The target is a DUF1652 domain-containing protein from Pseudomonas.

Target sequence: MEIPYPLFKELVEDEFQGMSCHCALNQDRTATLAFRLNDPKRTAYEIPAIDFASASYWDLSLLIIDLRNHLEAVEAHASLRLSA

Starting nanobody, numbered sequentially along the chain: QVQLVESGGGLAQAGGSLRLSCAASGRTFSSYSMAWFRQPPGKEREFVAAGSPSGDLTYYADSVKGRFTISRDNAKNTVYLQMNSLKPEDTAVYYCAAGENPFTRRPEYFLYWGQGTQVTVSS

Here is the predicted structure of the unmutated complex.
Amino acid sequence: MEIPYPLFKELVEDEFQGMSCHCALNQDRTATLAFRLNDPKRTAYEIPAIDFASASYWDLSLLIIDLRNHLEAVEAHASLRLSA
Amino acid sequence: QVQLVESGGGLAQAGGSLRLSCAASGRTFSSYSMAWFRQPPGKEREFVAAGSPSGDLTYYADSVKGRFTISRDNAKNTVYLQMNSLKPEDTAVYYCAAGENPFTRRPEYFLYWGQGTQVTVSS
Repeated sequence: MEIPYPLFKELVEDEFQGMSCHCALNQDRTATLAFRLNDPKRTAYEIPAIDFASASYWDLSLLIIDLRNHLEAVEAHASLRLSA
Repeated sequence: QVQLVESGGGLAQAGGSLRLSCAASGRTFSSYSMAWFRQPPGKEREFVAAGSPSGDLTYYADSVKGRFTISRDNAKNTVYLQMNSLKPEDTAVYYCAAGENPFTRRPEYFLYWGQGTQVTVSS
């Protein structure tokens, strides 16, 4: 069963509103998520090519959990790292 | 800087089971998404399964969903593919891959690849 893009977009943008999440649909029907991280510089971060359509609704809950964990790890590294 | 070596391939009968292993060497295994791809005879490489670094999120191709299970043991730097209810259509070279994007099935986002292990399923 395929997850409709508008549903996925609404879910992730709402869940990550505090990080200014923007979801865009790619030509290959994957999604790109763009964020402003919670480090002091509000670093821009992007996750390309998310295959959202293969997830069930319960898989979407797991996707959100894994997205949150991933972003927390990236934010920790961004806080310790200066961009060039 | 990650080297991946697959093992556990071989000959199986339809309805049988195999368990593939992918041993990783190098740094930071626990931070990578791990995936299995396969290349059937005369066909392009296709996605089979992927798991996030935590193991909490798994993705499967529709053709293997419910039959195959990806898992990982970060202490042993190893990812597994448990293949049950094997079909002749599962015959392929199976590749282990590692990448930094845990949410994609696209092979171009995987940085490191193993050499492959042959799985042959006879009827």

All structures and outcomes here are predicted, not measured.

## Mutant 1

Problem: The nanobody receives S30→G and R105→K. S30 has no steady contact, while R105 forms a salt bridge with target D51 and a hydrogen bond with target S54. What happens?

Solution: The score is about level, so the starting design stays. The mutant cannot be placed reliably, leaving its contacts unknown.

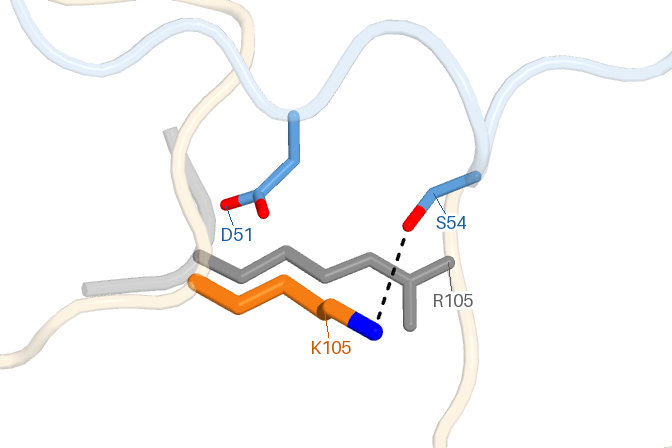
R105→K near target D51 and S54, with the old side chain gray, the new one orange and target residues blue. Only one of the repeated predictions is pictured each time, with dashes for its possible hydrogen bonds; the text counts only contacts that most of the models share.

## Mutant 2

Problem: Binder S54 hydrogen-bonds to target D66. Binder F103 rests against target I47, I50, L63, D66, L67 and H70, and bonds backbone to backbone with D51. How do S54→T and F103→L fare?

Solution: Predicted binding hardly changes, and neither edit is kept. Both hydrogen bonds survive, and L103 lies against target I50, D51 and L63. The pose shifts, with gains and losses nearby that may cancel.

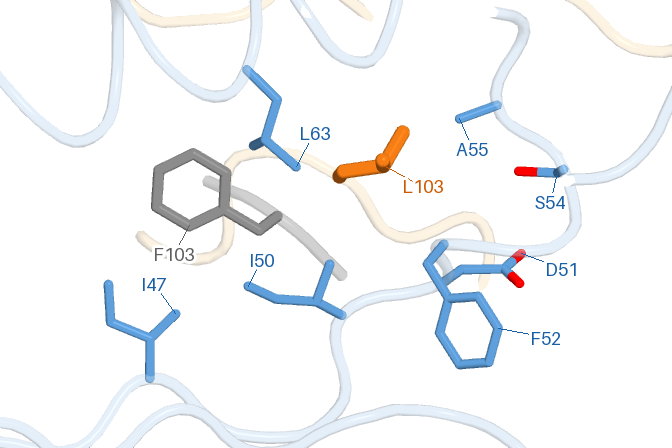
F103→L among target I50, D51 and L63.

## Mutant 3

Problem: Binder L57 touches target L63, and binder P102 touches target H70. What follows from L57→G and P102→F?

Solution: This mutant is inferior by the score and has no dependable pose. Glycine may give up hydrophobic contact, while phenylalanine may crowd proline's site.

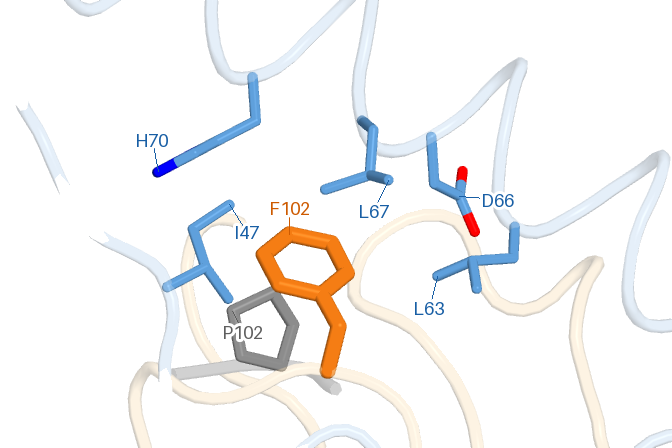
P102→F near target I47, L67 and H70.

## Mutant 4

Problem: F103→I changes the residue on the hydrophobic patch around target I50 and L63. T104→F replaces one that touches target A49 and hydrogen-bonds to its backbone. What is the effect?

Solution: The pair is computed to be unfavorable, and the pose is uncertain. Branched isoleucine may fit poorly, or the loss of threonine's hydroxyl may matter.

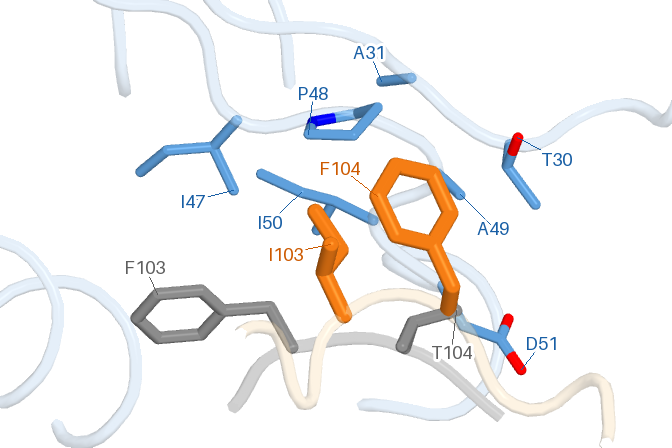
F103→I and T104→F, laid onto the earlier pose, near target A49, I50 and D51.

## Mutant 5

Problem: Binder D56 grazes target L62, and F103 covers the hydrophobic patch. What do D56→N and F103→Y do?

Solution: The mutant roughly ties with the start and is set aside. N56 still only brushes L62. Y103 keeps the backbone bond to target D51 and packs against just I50 and L63, suggesting that some of phenylalanine's contacts are dispensable.

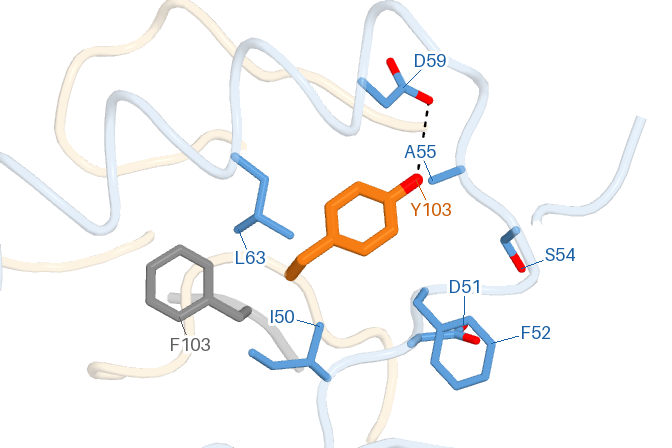
F103→Y beside target I50, D51 and L63.

## Mutant 6

Problem: Binder D56 and E100 scarcely reach target L62 and H70, respectively. How do D56→H and E100→Q compare?

Solution: They are computed to be neutral and are not kept. H56 settles against L62, Q100 remains marginal, and binder F103 loses target H70, perhaps offsetting the gain.

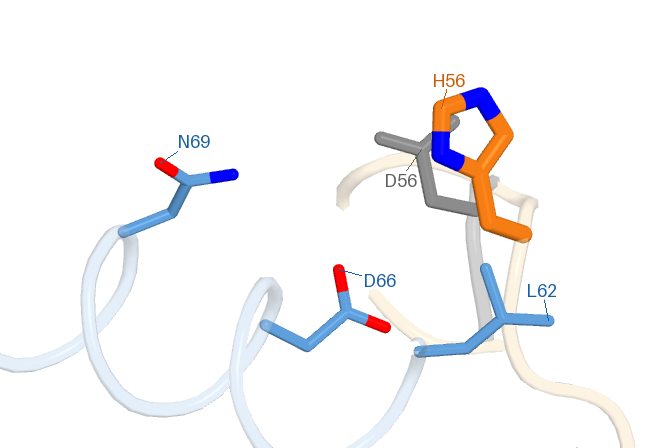
D56→H near target L62, D66 and N69.

## Mutant 7

Problem: Binder Y59 lightly touches target D51, S54 and L63. What does Y59→L change?

Solution: The score barely moves, so the start remains the best design so far. L59 skims target D51 and S54, binder F103 trades target I47 and D66 for D51 and A55, and binder P102 loses H70. The tyrosine seems to contribute little in this pose.

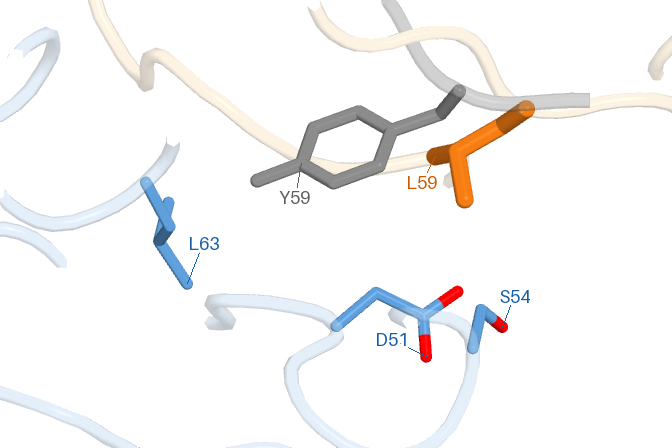
Y59→L near target D51, S54 and L63.

## Mutant 8

Problem: Binder N101 hydrogen-bonds to the backbone of target P48, and F103 occupies the hydrophobic patch. What comes of N101→H with F103→M?

Solution: The modelled interface improves greatly, and both edits carry forward. H101 keeps the P48 bond and adds packing against target I47, I50 and L82. M103 retains the backbone bond and touches target D51, S54, A55 and L63.

As the pose shifts, binder E100 gains target L80 and R81, and P102 gains I47. Binder S54 loses its bond to D66, and T104 releases A49. Histidine's combination of bonding and packing may explain the gain, but neither edit is tested alone.

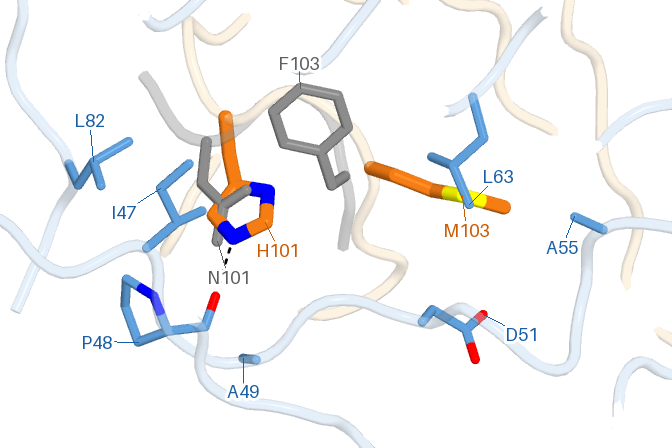
N101→H and F103→M among target I47, P48, D51, L63 and L82.

## Mutant 9

Problem: Binder D56 now rests on target L62. Binder E100 touches target L80, hydrogen-bonds to the R81 backbone, and bonds through its own backbone to H70. How do D56→Y and E100→H fare?

Solution: This mutant is predicted to bind better and becomes the best design so far. The contacts persist except for the R81 bond, so they do not explain the gain. Removing two negative charges near an acidic surface may help, as may placing a ring against L62.

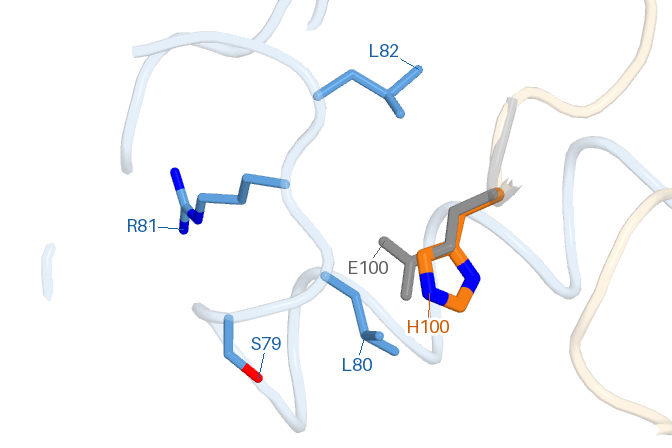
E100→H beside target L80, R81 and L82.

## Mutant 10

Problem: Binder H101 nestles against target I47, I50 and L82 while bonding to P48. What does H101→W do?

Solution: The modelled interface deteriorates sharply, and no reliable pose emerges. Tryptophan is probably too large to reproduce histidine's fit and hydrogen bond.

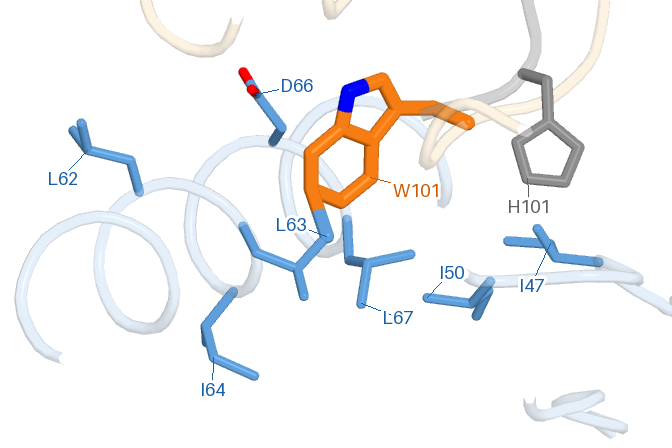
H101→W with target I47, I50, L63 and L67.

## Mutant 11

Problem: Binder R105 pairs with target D51, and binder Y109 lies on target P48 and A49. What results from R105→E and Y109→T?

Solution: Predicted binding is far worse, with the placement unresolved. Glutamate would be expected to repel D51, and threonine offers less packing surface. Either could be responsible.

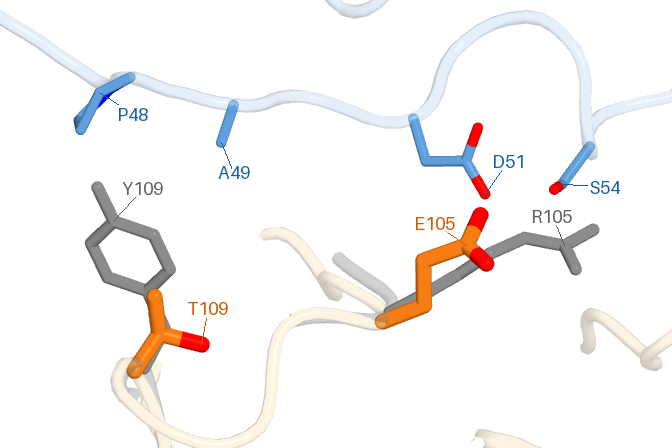
R105→E and Y109→T, laid onto the earlier pose, near target P48, A49 and D51.

## Mutant 12

Problem: S52→R replaces a hydrogen-bond partner of target D66, and Y109→P replaces the ring on target P48 and A49. How does the design respond?

Solution: It is far inferior by the score and lacks a trustworthy pose. Arginine may not fit despite its complementary charge, or proline may distort the binder's CDR3 loop.

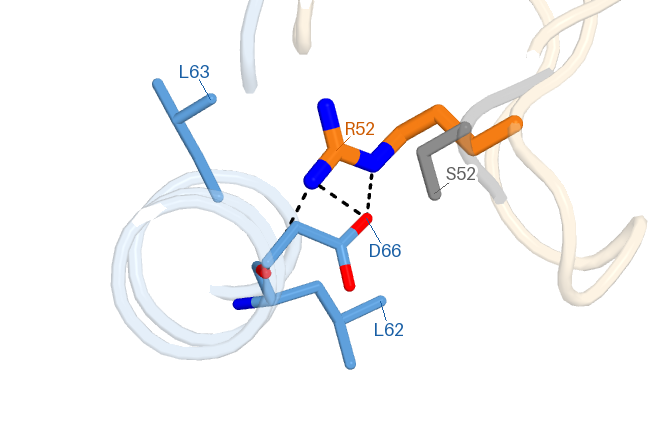
S52→R near target L62, L63 and D66.

## Mutant 13

Problem: Binder R105 still forms a salt bridge with target D51 and a hydrogen bond with target S54. What does R105→K do alone?

Solution: The edit is computed to be favorable and joins the best design so far. Lysine makes the same contacts, so these do not explain the gain. Its neutral showing in mutant 1 may reflect the different background or the accompanying S30→G.

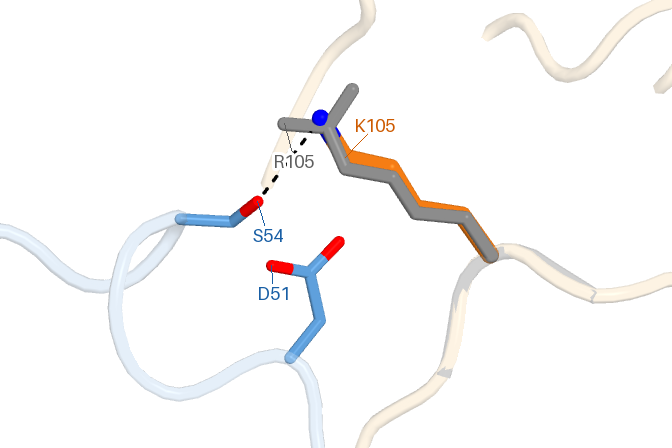
R105→K beside target D51 and S54.

## Mutant 14

Problem: Binder Y56 leans on target L62, and binder P102 on target I47, L67 and H70. What happens with Y56→S and P102→L?

Solution: The mutant is predicted to bind much worse, and its contacts cannot be assigned. Serine may sacrifice packing, while leucine may loosen a turn held by proline.

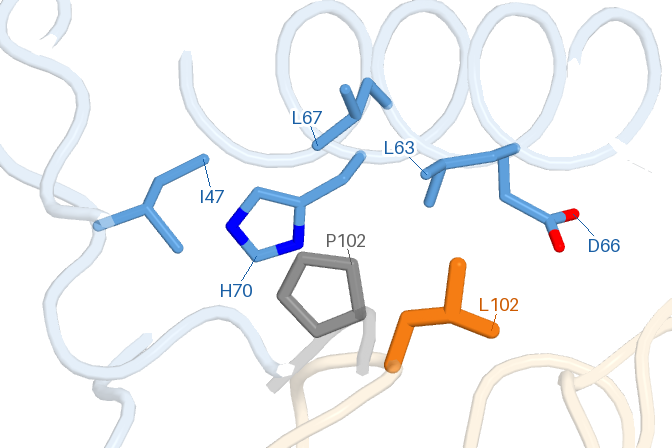
P102→L, laid onto the earlier pose, near target I47, L67 and H70.

## Mutant 15

Problem: Binder Y59 now packs against target S54, while P102 meets target I47, L67 and H70. How do Y59→L and P102→T compare?

Solution: They are computed to be strongly unfavorable, with no settled pose. Since Y59→L is neutral in mutant 7, suspicion falls on losing proline, although Y59 may matter more in this design.

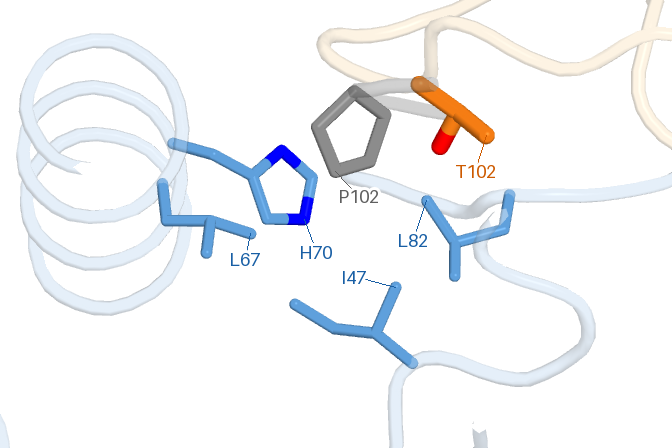
P102→T, laid onto the earlier pose, near target I47, L67 and H70.

## Mutant 16

Problem: Binder S52 hydrogen-bonds to target D66, and binder E108 just brushes target L82, S83 and A84. What follows from S52→H and E108→Y?

Solution: The modelled interface deteriorates greatly, leaving the pose in doubt. As in mutant 12, a bulky residue at 52 may crowd D66, though the second edit could also contribute.

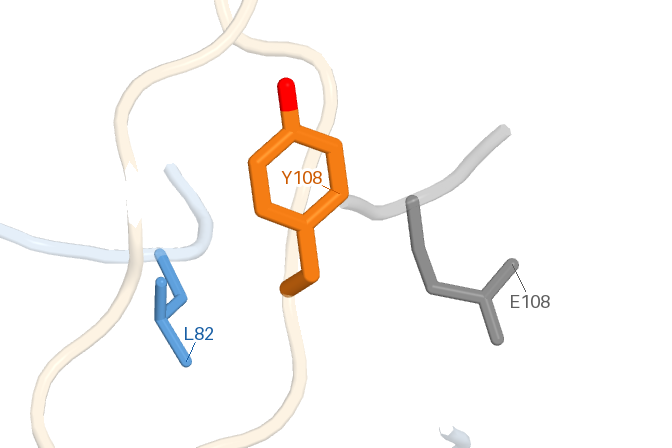
E108→Y, laid onto the earlier pose, beside target L82.

## Mutant 17

Problem: H101→F changes the ring that touches target I47, I50 and L82 and bonds to the P48 backbone. What is the effect?

Solution: By the score, the mutant is far inferior, and it cannot be positioned with confidence. Phenylalanine's side chain cannot donate a hydrogen bond. Together with the tryptophan result, this suggests a need for both compactness and polarity.

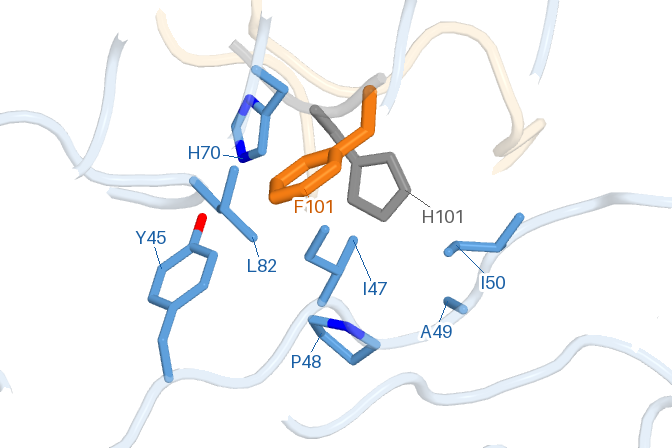
H101→F among target I47, P48, I50 and L82.

## The overall best design

Mutant 13 is the overall best, carrying D56→Y, E100→H, N101→H, F103→M and R105→K. It is predicted to bind far better than the start, with a confidently modelled interface.

Final sequence: QVQLVESGGGLAQAGGSLRLSCAASGRTFSSYSMAWFRQPPGKEREFVAAGSPSGYLTYYADSVKGRFTISRDNAKNTVYLQMNSLKPEDTAVYYCAAGHHPMTKRPEYFLYWGQGTQVTVSS

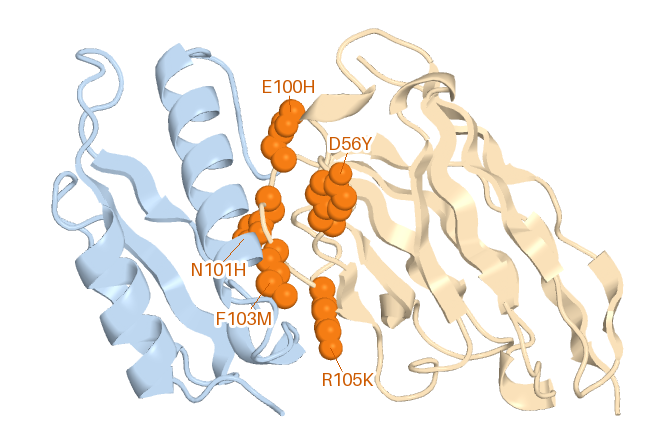
The final complex, with the target pale blue, the binder pale orange and side chains that differ from the start as orange spheres.

## What this target wants

The predictions favor an interface carried by CDR3. Histidine at binder 101 bonds to the target P48 backbone amid hydrophobic neighbors, and proline at 102 fits against target I47, L67 and H70. Position 103 bonds to the target D51 backbone and accepts several largely hydrophobic side chains, with methionine in the best design. Positive residues at 105, preferably lysine here, and 106 pair with target D51 and D28.

Around this core, the models favor a small hydrogen-bonding residue at 52 facing target D66. Binder Y56, L57, H100 and Y109 supply packing against target L62, L63, L80 and P48, respectively.

The predictions most clearly disfavor larger aromatic rings at 101. Paired edits also argue, less directly, against replacing P102, enlarging S52, making 105 acidic, removing the packing side chains at 56, 57 or 109, or combining isoleucine at 103 with phenylalanine at 104.